Interviewer: What surface does the nanobody cover on this target, a putative transcriptional regulator from Faecalibacterium? Here are the starting sequences.

Target: MIATTRCKGGREQVREYLIEAREKAGLTQQDVANRIGISRQYYQMVETGERQKRMDLSLAGGLSVVLNIPIAEIVQRESAAQESERQEGGAHDAET

Nanobody: EVQLVESGGGLVQAGGSLRLSCVASGISISNDVLAWYRQPPGNERDWVATINDGRKNYADSVKGRFTVSRDNAKNTLYLQMNSLEPEDTATYYCWDFNPIIWGQGTLVTVSS

Folding the sequences together gives this model.
């Protein structure tokens, strides 16, 4: 039986831009979670990168509105984070 | 075409009540995260309430006075507004998180 009880494949990357925007807006994690309709714990994991490693478009839109971040900035930051993680992933080759 | 259309706004005396409706067409809202926002005259847009499945959250300024709800059979989002105050005067917008769209707004004016 080769079952894993936890995921080890992803690398968390803290979304500091969300934290900075939230603090600038004077909002707590609970405040943001309330406005986007998720739990505070889930939102905390979005900020730490434990969840939404590939951010959903609906979440990006919600965060853009709640945190007053241009949607283009969210896209740019998320794209850069994904590219950086791929380059730091080491010998990624023919996983196809 | 996907649309959200708000209605139910109007002029009301302080202490009164209104129910706003937001009718969706072109999409089903039954599983969507939906919200009400408002823009007071000359000010920025403020969050009012969010509904996600059974979870409802409210801005502190409206908590206990406003209730968000949805009727999936009518594909409609509601905002019941009670004990209205002059500072509740604003254009009210409904918003769907996916697809990311806004309605055109409905004006609520609360006179003292």
């Amino acid at each position: 039986m080769i079952a894993t009880t936890r995921c080890k494949g992803g690398r968390e990357q803290v979304r500091e831009y969300l934290i900075e925007a939230r603090e600038k807006a004077g909002l707590t994690q609970q405040d943001v979670a309330n406005r986007i309709g998720i739990s505070r714990q889930y939102y905390q994991m979005v900020e730490t990168g434990e969840r939404q490693k590939r951010m959903d478009l609906s979440l990006a839109g919600g965060l853009s509105v709640v945190l007053n971040i241009p949607i283009a900035e969210i896209v740019q930051r998320e794209s850069a984070a994904q590219e950086s993680e791929r380059q730091e992933g080491g010998a990624h080759d023919a996983e196809t | 075409e996907v649309q959200l259309v708000e209605s139910g706004g109007g002029l009301v005396q302080a202490g009164g009540s209104l129910r706003l409706s937001c009718v969706a067409s072109g999409i089903s809202i039954s599983n969507d995260v939906l919200a009400w926002y408002r823009q007071p005259p000359g000010n920025e847009r403020d969050w009012v309430a969010t509904i996600n499945d059974g979870r409802k959250n409210y801005a502190d300024s409206v908590k206990g006075r406003f209730t968000v709800s949805r009727d999936n059979a009518k594909n409609t989002l509601y905002l019941q507004m009670n004990s209205l105050e002059p500072e509740d005067t604003a254009t009210y917008y409904c918003w769907d998180f996916n697809p990311i769209i806004w309605g055109q707004g409905t004006l609520v004016t609360v006179s003292s």

Designer: It covers two helical stretches, target Asn34 to Ile36 and Leu57 to Val66, and the loop beginning at Gly37. Numbering runs sequentially along each chain, without an antibody scheme. All structures and binding effects here are computed, not measured.

Interviewer: What does V33Y do in the binder's CDR1?

Designer: It is predicted to weaken binding greatly. Val33 only grazes target Ile36, and with tyrosine no reliable bound arrangement emerges. There may be too little room for a ring.

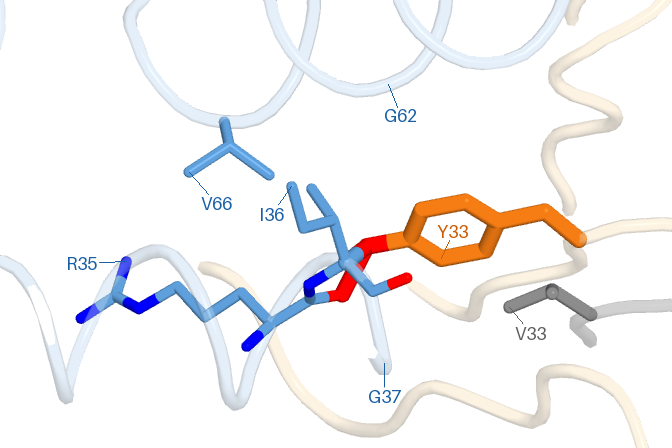
V33Y near target Arg35, Ile36 and Gly37, with the old side chain gray, the new one orange and target residues blue. Only one of the repeated predictions is pictured each time, with dashes for its possible hydrogen bonds; some don't hold up in repeat predictions, and the text doesn't count them.

Interviewer: And N98D, in CDR3?

Designer: Predicted affinity is lower. Both side chains rest against target Ser58, but farther away, binder Asn57 loses its hydrogen bond to the target's Asn34 backbone. The added charge may shift how the nanobody sits.

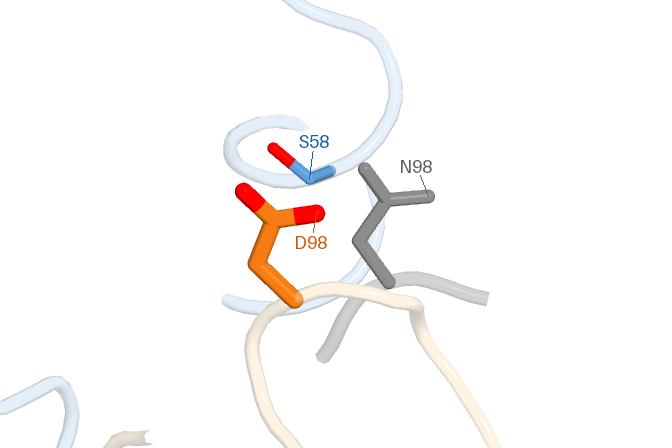
N98D beside target Ser58.

Interviewer: How about T50W, in CDR2?

Designer: That mutant underperforms badly in silico. Thr50 lies against target Arg35 and hydrogen-bonds to its backbone, whereas tryptophan yields no dependable model of the complex. A large ring probably cannot replace a small hydroxyl-bearing side chain here.

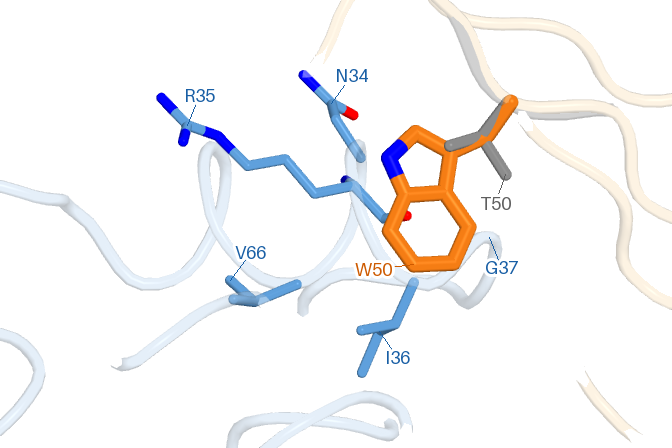
T50W laid onto the earlier design's pose, near target Asn34, Arg35 and Ile36.

Interviewer: What happens with N57L, also in CDR2?

Designer: It is predicted to weaken binding. Leucine still touches target Asn34 but cannot make the backbone hydrogen bond that Asn57 does. Similar size apparently does not make up for the missing amide.

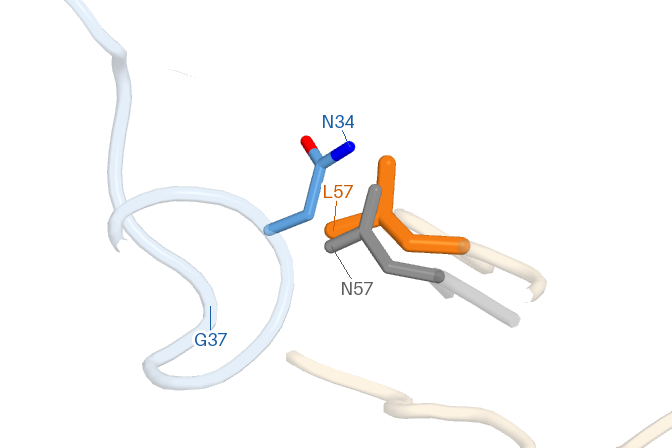
N57L with target Asn34 and Gly37.

Interviewer: What about T50I?

Designer: Predicted affinity is far lower. Thr50's hydrogen bond to target Arg35 gives way to no trustworthy placement at all. Isoleucine is branched like threonine but larger and without a hydroxyl, so size, polarity or both may matter.

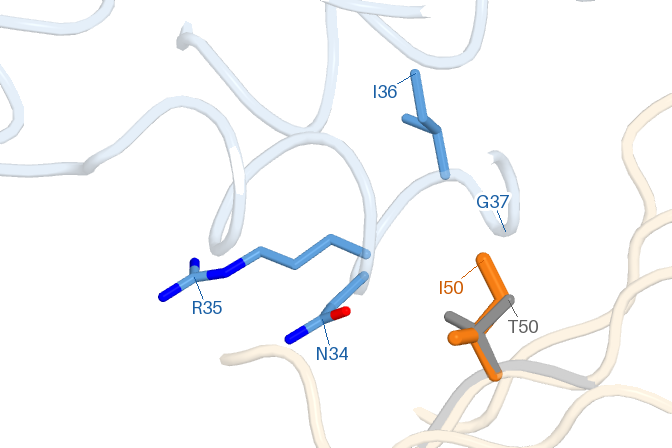
T50I laid onto the earlier design's pose, near target Arg35 and Ile36.

Interviewer: How does I100N fare in CDR3?

Designer: It underperforms in silico. Ile100 sits against target Gly61, while asparagine merely brushes target Val65, and binder Trp95 also leaves Gly61. A nonpolar side chain seems better suited to this helix face.

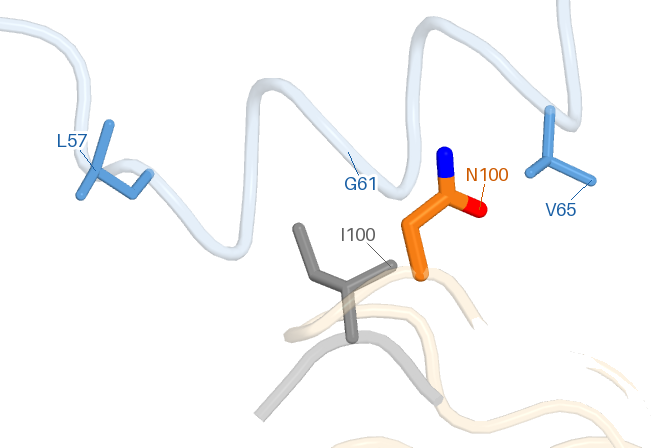
I100N with target Leu57, Gly61 and Val65.

Interviewer: And D53G, in CDR2?

Designer: Predicted affinity is higher, so this mutant replaces the starting design as the running best. Neither residue touches the target consistently, though binder Phe97 gains contact with target Ser58. Removing a charge or loosening the loop could help, but the contacts do not settle why.

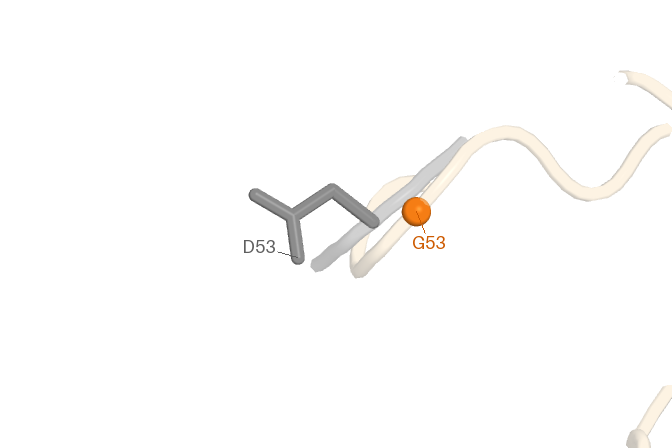
D53G, with no target residue close enough to be drawn.

Interviewer: With Gly53 in place, what does the neighboring mutation N52S do?

Designer: The mutant underperforms the running best in silico. Serine, like Asn52, touches target Gly37 and hydrogen-bonds to its backbone. However, binder Asn57 loses its bond to target Asn34, and binder Trp95 leaves target Gly61. The shorter side chain may keep its bond at the cost of fit elsewhere.

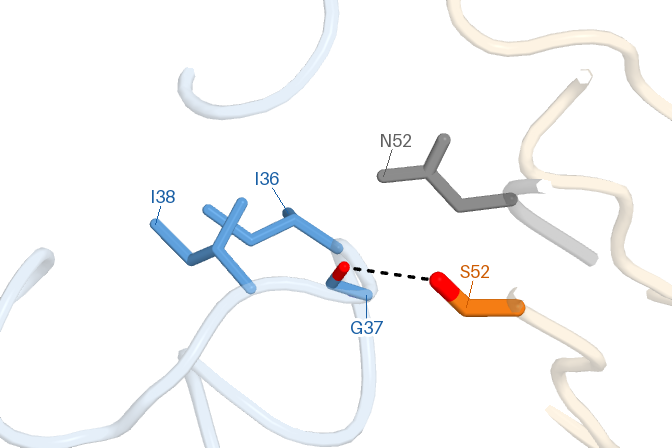
N52S with target Ile36, Gly37 and Ile38.

Interviewer: What about F97Y, in CDR3?

Designer: It is predicted to weaken binding sharply. Phe97 bridges the helices, touching target Ile36, Ser58 and Gly62. Tyrosine trades Gly62 for Leu59, and although binder Asn98 gains a hydrogen bond to Ser58, CDR2 loses contacts with target Asn34, Arg35 and Gly37. Accommodating the hydroxyl may displace the nanobody.

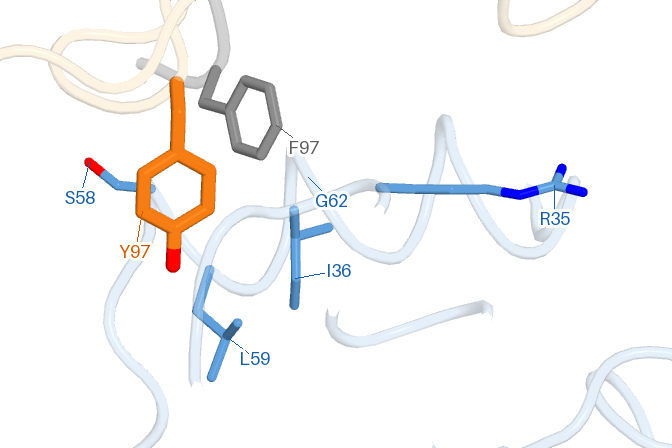
F97Y among target Ile36, Ser58, Leu59 and Gly62.

Interviewer: And F97E?

Designer: Predicted affinity is much lower. Of phenylalanine's partners on the target, glutamate keeps Ser58 but loses Ile36 and Gly62. A charged group is probably costly in this largely nonpolar spot.

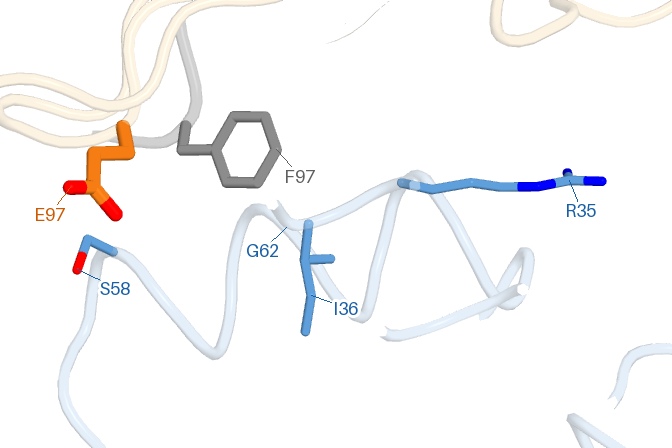
F97E among target Ile36, Ser58 and Gly62.

Interviewer: What does W95Y do in the same loop?

Designer: Predicted affinity is about the same, and the running best keeps tryptophan. Trp95 spans target Gly61, Gly62 and Val65, while tyrosine retains only Val65. That suggests covering the valine matters more for this position than reaching the glycines.

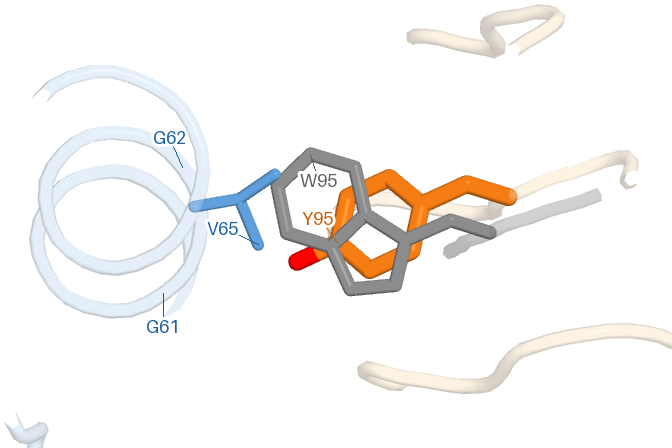
W95Y with target Gly61, Gly62 and Val65.

Interviewer: How does F97M compare?

Designer: It outperforms the running best in silico and is carried forward with D53G. Methionine keeps phenylalanine's contacts with target Ile36, Ser58 and Gly62. Binder Arg55 gains a hydrogen bond to the target's Ile38 backbone, while binder Trp95 leaves target Gly61. A flexible nonpolar chain may fit between the helices more easily than a rigid ring.

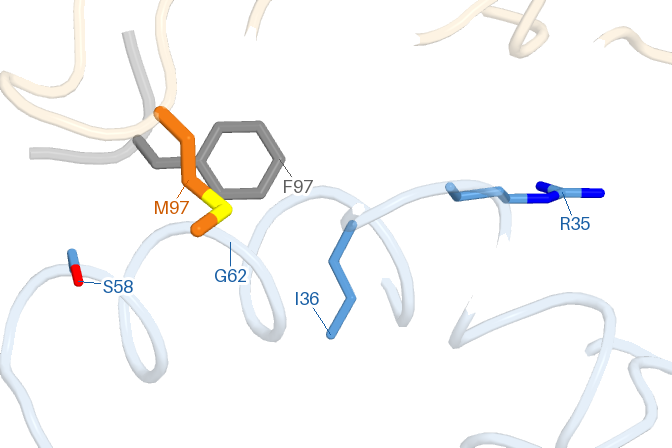
F97M among target Ile36, Ser58 and Gly62.

Interviewer: What does T50W do on this new background?

Designer: Again, predicted affinity is far lower. Thr50 still bonds to the target's Arg35 backbone, and tryptophan again leaves the binder without a convincing placement. The mutations elsewhere do not appear to make room for it.

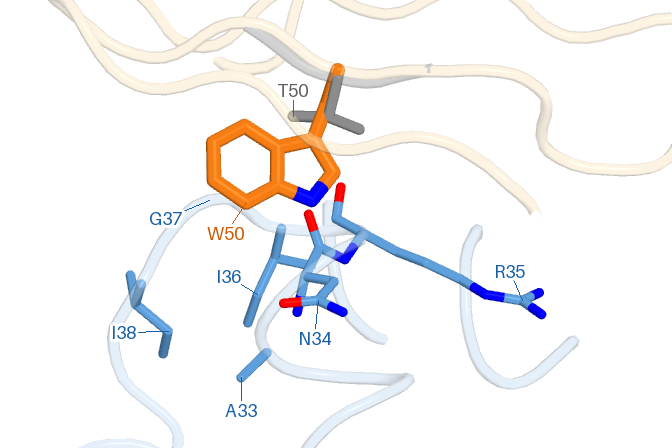
T50W laid onto the earlier design's pose, near target Asn34, Arg35 and Gly37.

Interviewer: And N52I?

Designer: This mutant underperforms by a wide margin in silico. Isoleucine loses Asn52's hydrogen bond to target Gly37 and hardly reaches that residue. Binder Arg55 also loses its bond to target Ile38. Serine kept the Gly37 bond and cost less, so both polarity and shape probably count.

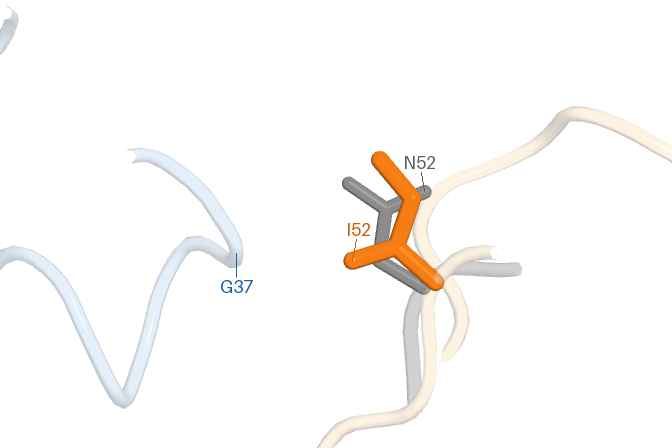
N52I beside target Gly37.

Interviewer: What about R55K, in CDR2?

Designer: The mutation is predicted to weaken binding. Arg55 lies along target Gly37 and Ile38 and hydrogen-bonds to the Ile38 backbone, whereas lysine only skims Ile38. Since the charge is unchanged, arginine's reach and broad guanidinium group are the likely advantage.

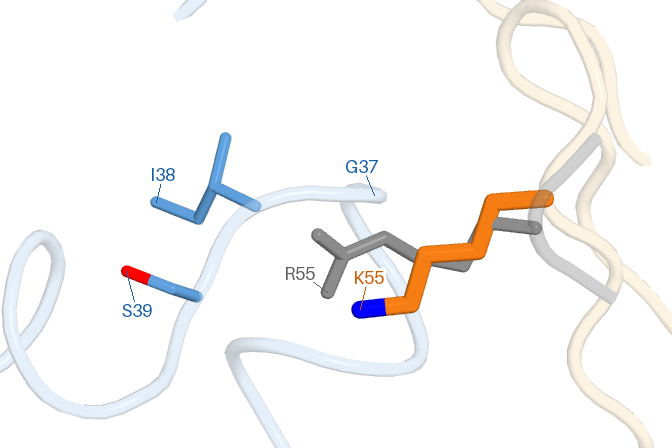
R55K with target Gly37, Ile38 and Ser39.

Interviewer: What happens with P99N, in CDR3?

Designer: It is predicted to strengthen binding and joins the running best. Neither residue makes steady contact with the target. Binder Asn98 actually loses contact with target Ser58, and binder Ile100 with target Gly61, so the contacts do not explain the gain. Removing proline may let the loop relax.

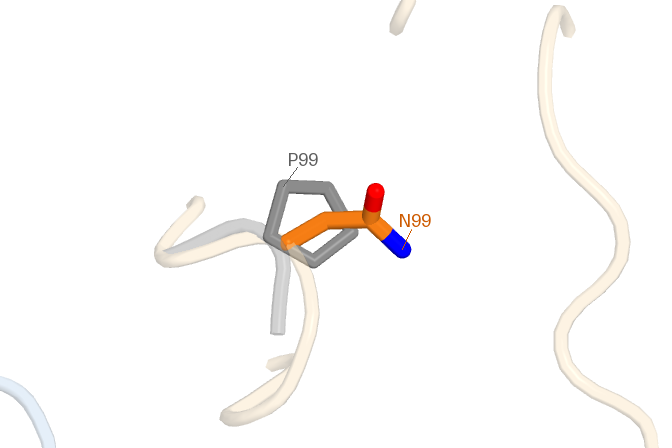
P99N, with no target residue close enough to be drawn.

Interviewer: With Asn99 present, what does the reversal M97F do?

Designer: Predicted affinity is much lower, so methionine stays. Phenylalanine touches target Ile36 and Gly62 but misses Ser58, and binder Trp95 loses contact with Gly62. The gap is wider than in the earlier comparison, perhaps because the loop with Asn99 accommodates a ring less well.

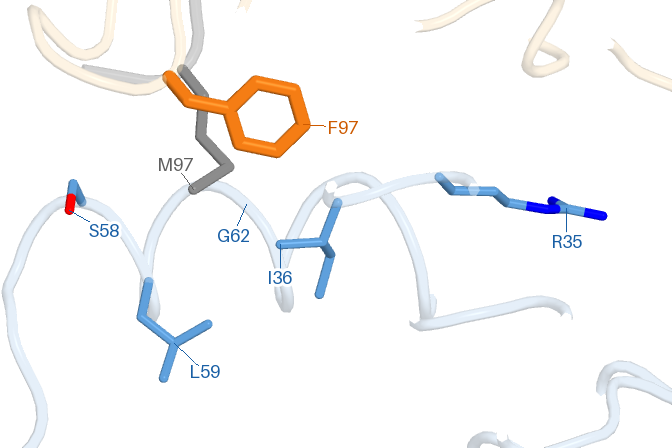
M97F among target Ile36, Ser58 and Gly62.

Interviewer: Which design is best overall?

Designer: The one carrying D53G, F97M and P99N. It far outperforms the start in silico, and its interface is modelled with confidence.

Its sequence is: EVQLVESGGGLVQAGGSLRLSCVASGISISNDVLAWYRQPPGNERDWVATINGGRKNYADSVKGRFTVSRDNAKNTLYLQMNSLEPEDTATYYCWDMNNIIWGQGTLVTVSS

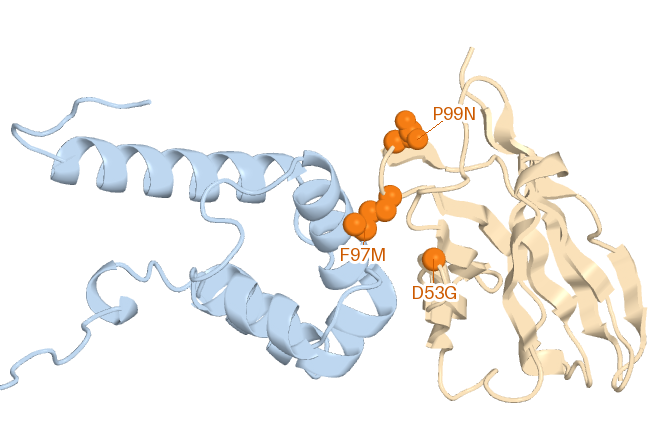
The final complex, with the target pale blue, the binder pale orange and side chains that differ from the start as orange spheres.

Interviewer: So what does this target want from a binder?

Designer: The predictions favor polar CDR2 side chains that hydrogen-bond to the target's backbone: Thr50 to Arg35, Asn52 to Gly37 and Asn57 to Asn34. They also prefer arginine to lysine at binder position 55, against target Ile38.

On the helices, they favor nonpolar cover. Flexible Met97 bridges target Ile36, Ser58 and Gly62, Ile100 now meets Ser58, and an aromatic at binder position 95, tryptophan or tyrosine, covers target Val65. In the framework, Tyr37 and Trp102 also touch Val65, and Trp47 meets target Asn34 and Arg35, though none was varied. Without steady contacts of their own, binder Gly53 and Asn99 are favored too.

On the binder, the predictions argue against bulky replacements at 33 and 50, aliphatic ones at 50, 52 and 57, serine at 52, rings or glutamate at 97, aspartate at 98 and asparagine at 100.